# Shaping a minibinder for YtxJ

The target is the bacillithiol system redox-active protein YtxJ from Flavobacteriales, or possibly one domain of it.

Target sequence: MNWKQLTSVEDLDRAISASENVTVVLFKHSTRCSISRMALKMFEGGWNESLSTVDAHFLDLLEHKDISAAIAEKLAIEHQSPQMLVLRGGKVVHHASHSSIDADSIKNFI

The starting design is a 78-residue minibinder with four helices: SDEVFAEALKSPLFREFMKKLFEEHEKTEKEDGADDEDFEAADAAFRADLKAFLKEIDKHDDEYPGVKRFLKEFLAEQ

In silico complex, binder last:
Amino acid sequence: MNWKQLTSVEDLDRAISASENVTVVLFKHSTRCSISRMALKMFEGGWNESLSTVDAHFLDLLEHKDISAAIAEKLAIEHQSPQMLVLRGGKVVHHASHSSIDADSIKNFI
Amino acid sequence: SDEVFAEALKSPLFREFMKKLFEEHEKTEKEDGADDEDFEAADAAFRADLKAFLKEIDKHDDEYPGVKRFLKEFLAEQ
Repeated sequence: MNWKQLTSVEDLDRAISASENVTVVLFKHSTRCSISRMALKMFEGGWNESLSTVDAHFLDLLEHKDISAAIAEKLAIEHQSPQMLVLRGGKVVHHASHSSIDADSIKNFI
Repeated sequence: SDEVFAEALKSPLFREFMKKLFEEHEKTEKEDGADDEDFEAADAAFRADLKAFLKEIDKHDDEYPGVKRFLKEFLAEQ
């Protein structure tokens, strides 16, 4: 799988816009947290060929608190860490955090 | 390394352990940076549970080799 990093609010806006045409996933990760590191590993390990058309975006929560706040504001989803958000049509169609994060579940929203 | 982890994910034992572990520890990740001492204690507890699990399954490499290798690599990181 190929991550695109969210490093600006403009990157977030582009990802939201892209969700009009493709399924987009945003993965929020705290890079110093062992739990979040493991959740990311589990997510990457669950990534399979059924998700080959999904556009995956990664957010470093420690470096980009502004983007994390923008996600909560623009998409109306309470912040959690770690957190996965699935976008279609410019809106969140599915989200999960902590033990509920499952990459394979994204196939249901393609 | 990604191939080794992919094989580890096929283990029902590992998946069940990780599910229980995340459920036990998910409470501590709801507020970023709200309490550094609680974060450090929670992180240490999570890592300790991984080490205990590794000890439980640590036999010869022909038993759960992907899980053992992955956990050893993960725990060696900071």

The site centers on a helical stretch of the target, where I35, M38, A39 and M42 form a nonpolar patch bordered by S34, R37, K41 and G45. Nearby target loops supply R32, C33, H79, H98 and S99.

Nothing here is measured; every structure and every effect on binding is a prediction. Each variant mutates the binder and is compared with the reference, the best design so far.

## Helix 3 and the target's central helix

Might the F46W, R47H, F70Y variant be expected to bind more poorly than the starting design? Yes, poorer binding is predicted. In the reference, binder F46 rests on target S34, I35 and M38, R47 hydrogen-bonds to S34, and F70 lies against M38 and K41. The variant has no reliable modelled position on the target. Both phenylalanine replacements add bulk and polarity near M38, which may disturb a close fit.

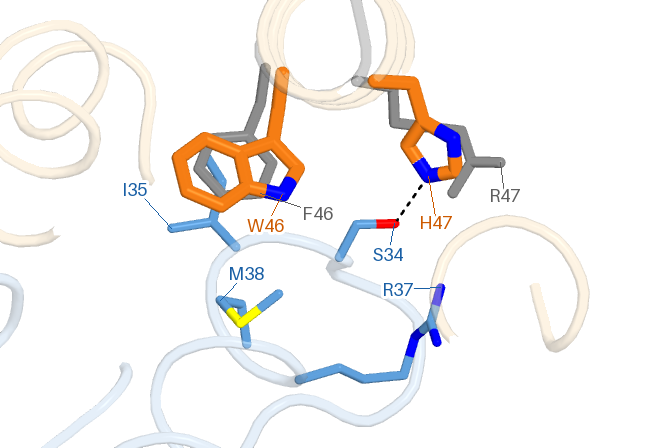
F46W and R47H near target S34, I35, R37 and M38, with old side chains in gray, new ones in orange and target residues in blue. Here and below, any dashes link polar atoms that lie close in one sampled model; the discussion ignores those that don't recur across predictions.

Would D43H with F46T hurt how this binder sticks? Yes, it is predicted to hurt badly. Binder D43 hydrogen-bonds to both the backbone and side chain of target S34. Histidine probably cannot match that geometry, and threonine is much too small to cover the surface that F46 does. No dependable complex emerges, so the two effects cannot be separated.

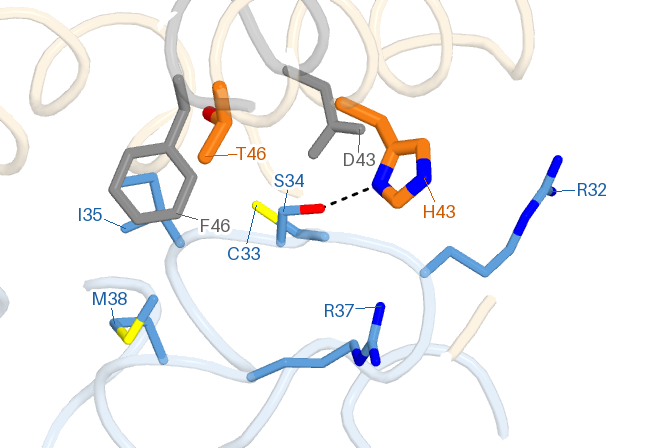
D43H and F46T beside target R32, C33, S34, I35 and M38.

## The edges of the site and helix 4

Is the F22M, E26G, K30R variant a stronger binder than the reference? No, it is computed to be equivalent. Methionine at 22 reaches the same target residues as phenylalanine, I35, M38, A39, M42 and S99, suggesting that a flexible hydrophobic chain can serve here. Glycine at 26 gives up the hydrogen bond to target S99 and most contact with H98. Position 30 only grazes the target either way.

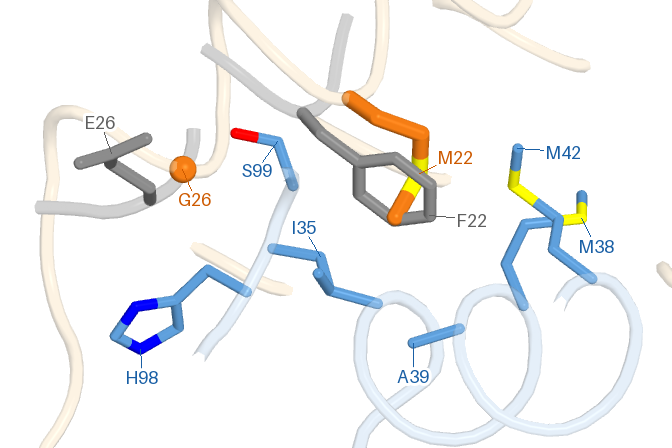
F22M and E26G with target I35, M38, A39, M42, H98 and S99.

Is L9A, E26A, D32Y a combination I'd regret ordering? Not really; predicted binding is about unchanged. Binder position 9 comes away from target M42 and G45, alanine at 26 still touches H98 but cannot bond to S99, and tyrosine at 32 loses the aspartate's hydrogen bond to H79. These outer contacts appear to contribute little.

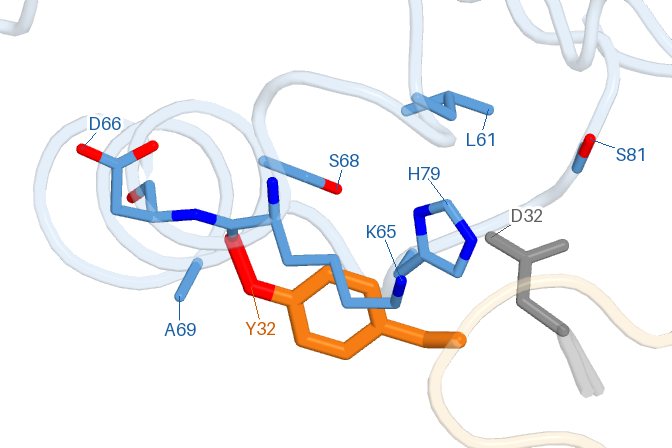
D32Y near target K65, H79 and S81.

If the F46L, F74R variant were made, would it lose grip? Yes, its grip is expected to loosen. Binder F74 lies across target S34, R37 and M38, so arginine there would bring a positive charge close to R37. Leucine at 46 stays hydrophobic but covers less than a ring. Either could explain why the variant finds no convincing placement.

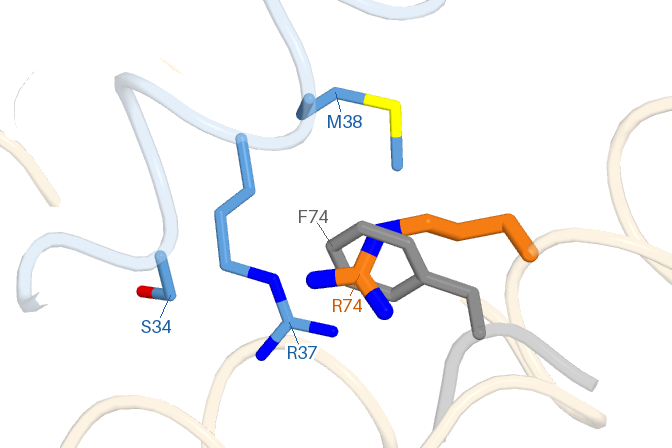
F74R beside target S34, R37 and M38.

Might L9Q with E23K be expected to bind more poorly? No, modelled binding is similar. Glutamine at 9 only brushes target M42 and G45, where leucine sat snugly, and position 23 hardly reaches target S99 with either charge. Binder E26 also loses its hydrogen bond to S99, which again looks dispensable.

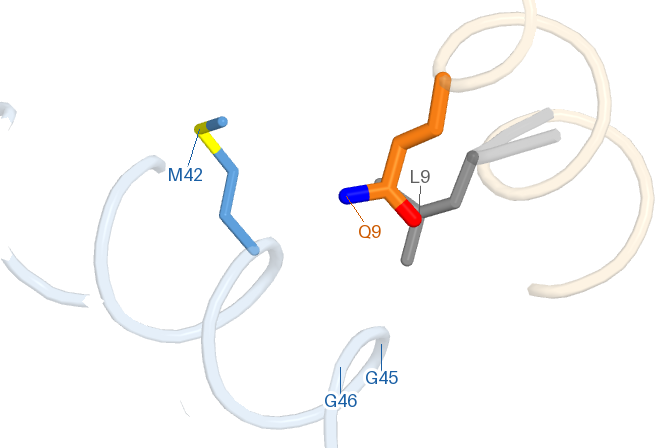
L9Q next to target M42, G45 and G46.

Would E29V with F70Y weaken the interaction? Yes, it is predicted to. Valine in the binder's loop scarcely reaches target H98, which glutamate touched, and tyrosine at 70 keeps M38 but loses K41. Binder H25 also slips off target I35. F70Y has now appeared in two weaker variants, which casts suspicion on its added hydroxyl, though it never appears alone.

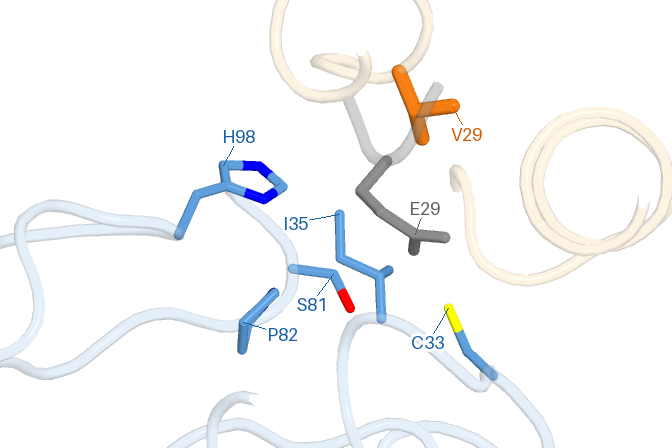
E29V near target C33, I35 and H98.

## Around target R32, C33 and S34

Is the E29Q, A34D, D43N variant a stronger binder? Yes, it is predicted to be stronger, and it becomes the reference. Binder Q29 shifts from target H98 onto C33 and I35, while the new aspartate at 34 just skims target K65. N43 hydrogen-bonds to the backbone of both target R32 and S34 and nestles against C33.

Asparagine can donate a hydrogen bond as well as accept one, whereas charged aspartate only accepts, which may suit this stretch of backbone. Binder D36 also gains a salt bridge to target R32, and F39 reaches L62. The credit belongs to the mutations as a set.

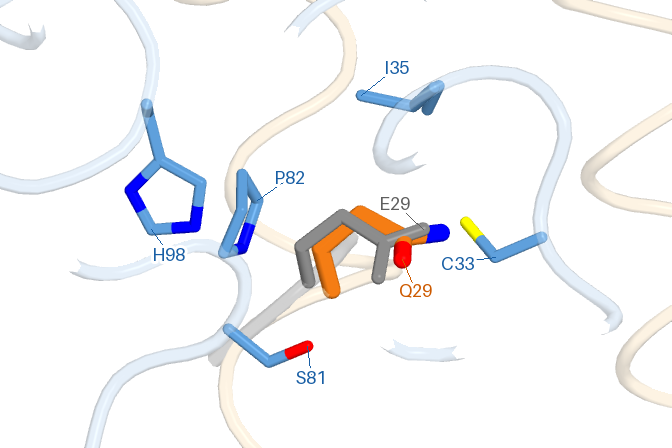
E29Q with target C33, I35, S81 and H98.

Would I regret ordering E23D, N43Y, R47G? Probably; predicted binding gets far worse, with no trustworthy complex. Tyrosine is likely too large to reproduce the backbone bonds of binder N43. Glycine at 47 removes a charge that sits awkwardly near target R37, but may also destabilize helix 3. Position 23, barely in reach of target S99, seems the least likely cause.

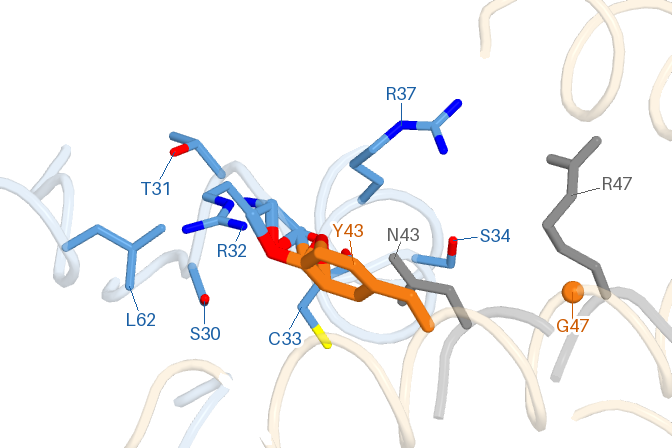
N43Y and R47G beside target R32, C33, S34 and R37.

Would the L50K, F74L variant lose grip on the target? Yes, a large loss is expected. Binder L50 and F74 both press on target M38, and F74 also covers R37. Lysine would put a charge against a nonpolar side chain, while leucine offers less surface than phenylalanine. The variant settles into no clear binding arrangement, consistent with M38 needing hydrophobic cover.

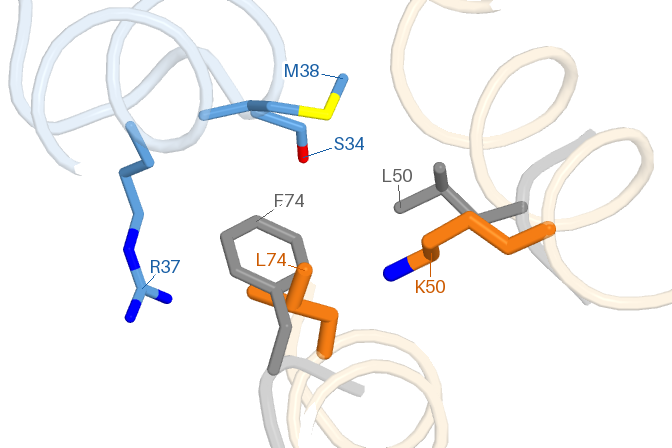
F74L and L50K around target S34, R37 and M38.

Might Q29L with E77D be expected to bind more poorly? No, binding should be similar by prediction. Leucine at 29 keeps target I35 and trades C33 for H98. The shorter aspartate at 77 holds the salt bridge to target R37 but no longer reaches K41. New hydrogen bonds from binder D32 to target K65 and H79 may offset that, and the reference stays.

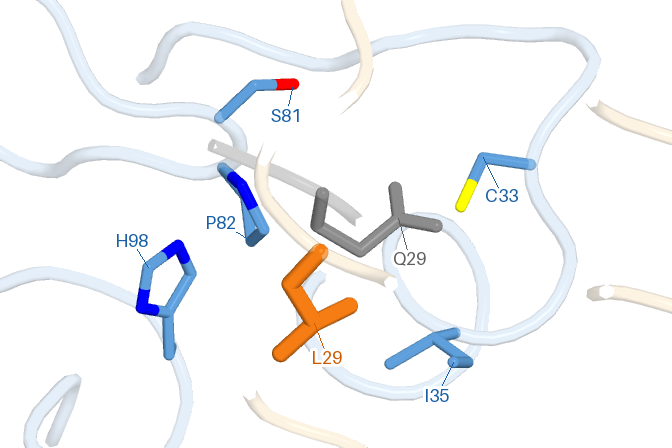
Q29L near target C33, I35 and H98.

## Helix 1 and the far side of the interface

Would F5L with D36E hurt binding? No, it is predicted to help, and both mutations are carried forward. Leucine at 5 keeps target K41 and G45 while releasing M42, and glutamate at 36 preserves the salt bridge to target R32. Those contacts alone do not explain the gain. It may come from the binder's loop, where Q29 now hydrogen-bonds to target H98, E31 touches L61 and D32 pairs with K65.

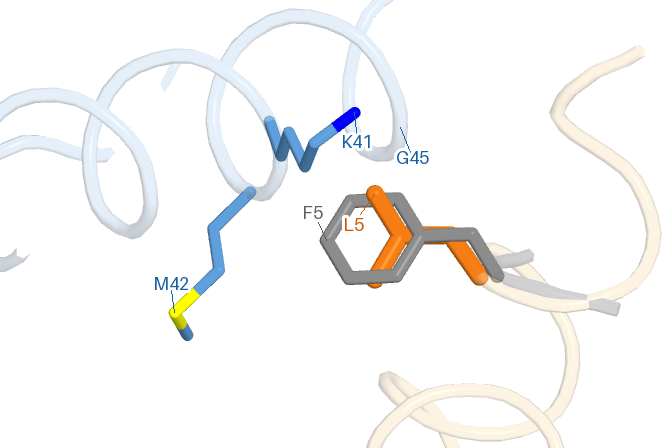
F5L against target K41, M42 and G45.

Is the H25V, F39W variant a stronger binder than this reference? No, it is modelled as weaker. Valine at 25 still meets target I35, but tryptophan at 39 touches only C33, where phenylalanine also reached R32 and L62. The larger ring may fit this corner poorly. Binder Q29 and E31 lose contacts too, and renewed hydrogen bonding from E26 to target S99 does not compensate.

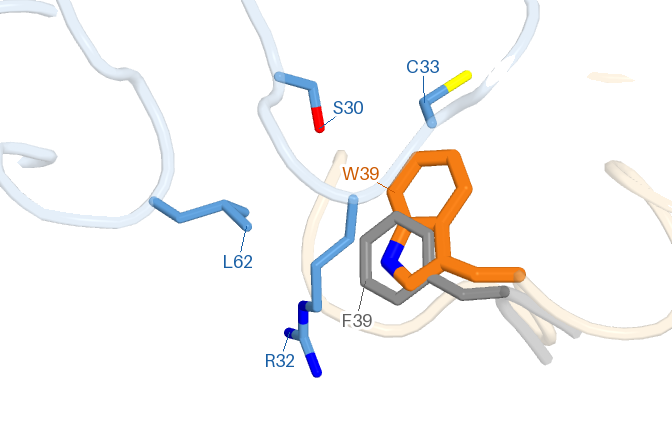
F39W beside target S30, R32, C33 and L62.

Is A6R with L9A something I'd regret ordering? No, it improves predicted binding and becomes the reference. Arginine at 6 hardly touches target G45, much like the alanine it replaces, while alanine at 9 keeps G45 and leaves M42. Meanwhile binder F14 settles onto target M38 and M42, and L5 gains E44. The smaller residue at 9 may let the helices reseat, but L9A brought no net gain in its earlier combination, so context seems to matter.

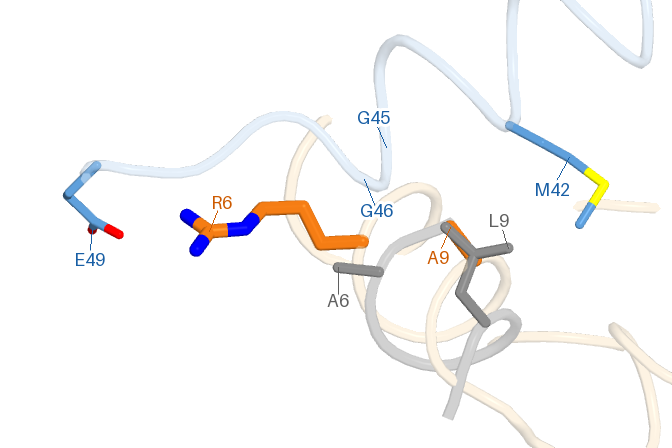
L9A and A6R near target M42, G45 and G46.

## Helices 2 and 3 across the site

If the S1D, N43D variant were made, would it lose grip? Yes, its computed grip loosens. Binder position 1 makes no lasting target contact in either form. Aspartate at 43 still hydrogen-bonds to target S34, but loses the R32 backbone and C33, and binder F39 leaves L62. This points to the amide at 43 as the useful feature.

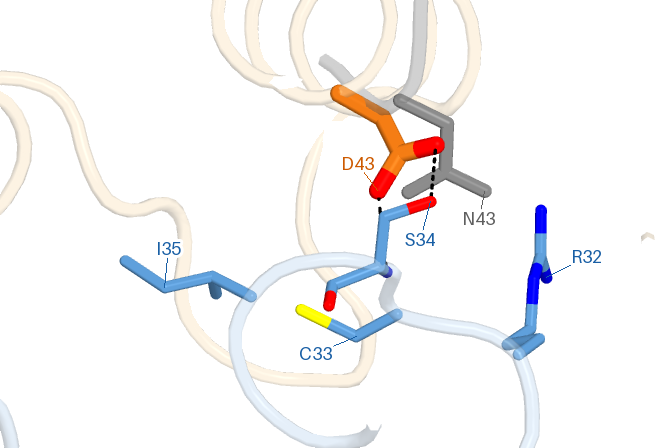
N43D with target R32, C33, S34 and I35.

Might L21W with N43D be expected to bind more poorly? Yes, far more poorly. Aspartate at 43 gives up the same contacts as before. Tryptophan at 21 reaches target I35, which leucine did not, but neighboring binder F22 loses M38 and A39, and E26 loses H98. The bulky ring may gain its contact by pushing helix 2 off the central patch.

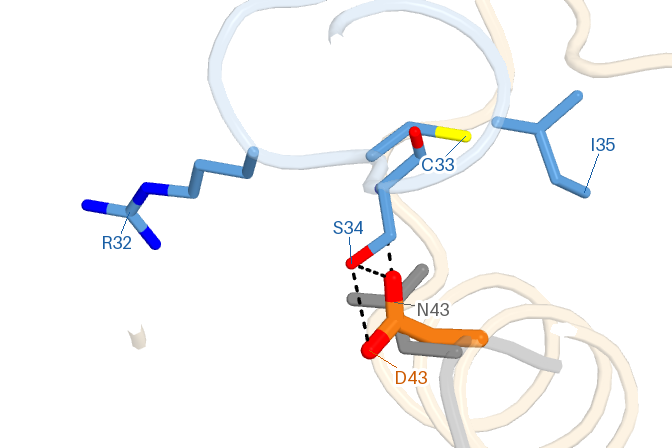
N43D alongside target R32, C33, S34 and I35.

Would L21W, E26A and N43D together hurt binding? Yes, they are predicted to, though less than the previous pair. Binder W21 again touches target I35, D43 again lacks the R32 backbone bond, and F22 and M18 lose M38 and M42, respectively. Alanine at 26 has no stable target contact. E26A is the only difference from the previous variant, so it seems to soften the loss, perhaps helped by a regained salt bridge between binder E77 and target K41.

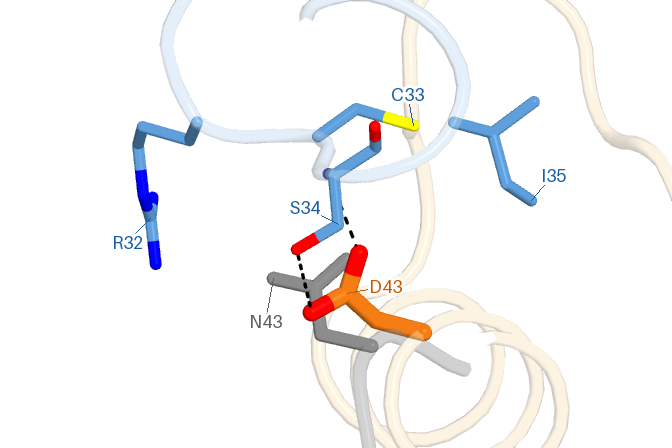
N43D facing target R32, C33, S34 and I35.

Is the F46H, F70Q variant a stronger binder? No, it is predicted to be much weaker, and its position on the target is unresolved. Both binder phenylalanines normally cover target M38, with F46 also on I35 and F70 on K41. Histidine keeps a ring and glutamine some length, but both are polar and probably make poor partners for this greasy surface.

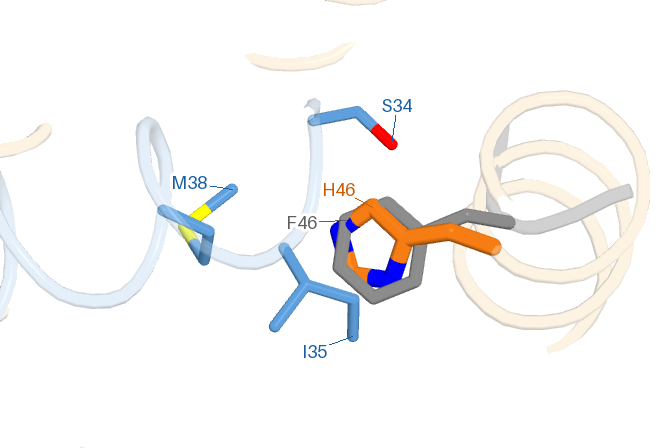
F46H over target S34, I35 and M38.

Would I regret ordering K19W with L50F? Probably; predicted binding falls sharply. Tryptophan at 19 still touches target S99, and phenylalanine at 50 still touches M38. However, binder L5 loses target E44 and G45, and R15 loses its salt bridge to D102. The added bulk may shift the binder in a way that new polar contacts to target S81, K41 and R37 cannot repay.

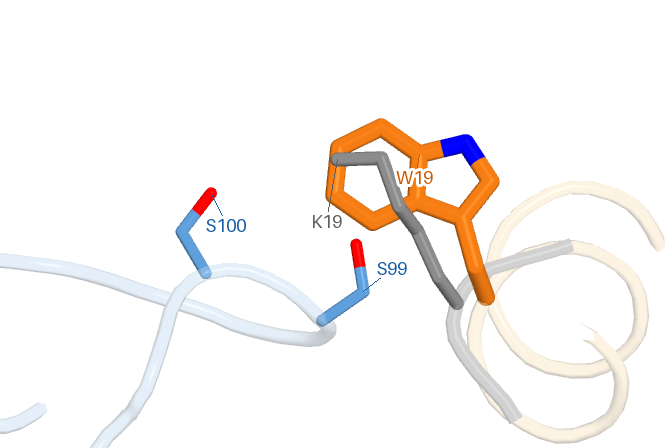
K19W next to target S99 and S100.

## What YtxJ wants from a binder

The best design carries F5L, A6R, L9A, E29Q, A34D, D36E and D43N. Its modelled interface is confident, and it is predicted to bind far better than the starting design.

Final sequence: SDEVLREAAKSPLFREFMKKLFEEHEKTQKEDGDDEEDFEAANAAFRADLKAFLKEIDKHDDEYPGVKRFLKEFLAEQ

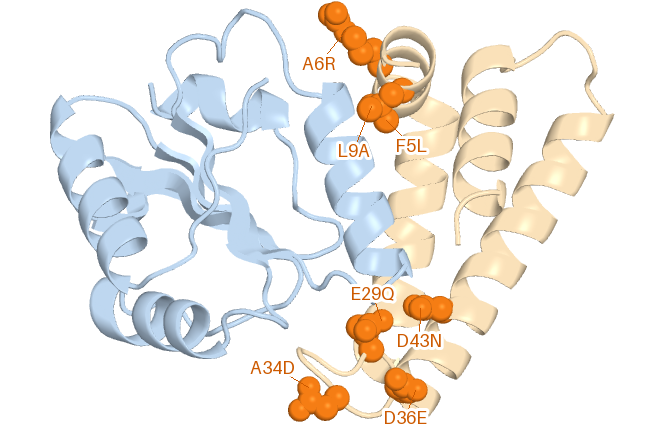
The final complex, with the target in pale blue, the binder in pale orange and side chains that differ from the start as orange spheres.

The predictions favor a close hydrophobic cover over target I35, M38 and M42, supplied by binder F14, M18, F22, F46, L50, F70 and F74. Methionine appears acceptable at 22. Every variant altering 46, 50, 70 or 74 fares worse, always with other mutations present, so phenylalanine at 46, 70 and 74 and leucine at 50 are the safest choices.

Beside that patch, they favor asparagine at binder position 43 to bond with the target's R32 and S34 backbone, phenylalanine at 39, and acidic residues at 36 and 77 facing target R32 and R37. Leucine at 5 and alanine at 9 suit the end near target G45 in the final design. Positions 9, 23, 26 and 32 look permissive, and bonding to target S99 seems optional.

The predictions argue against charged or polar side chains over target M38, losing the amide at binder position 43, and larger rings at 19, 21, 39 or 50, where added bulk tends to come with lost contacts elsewhere.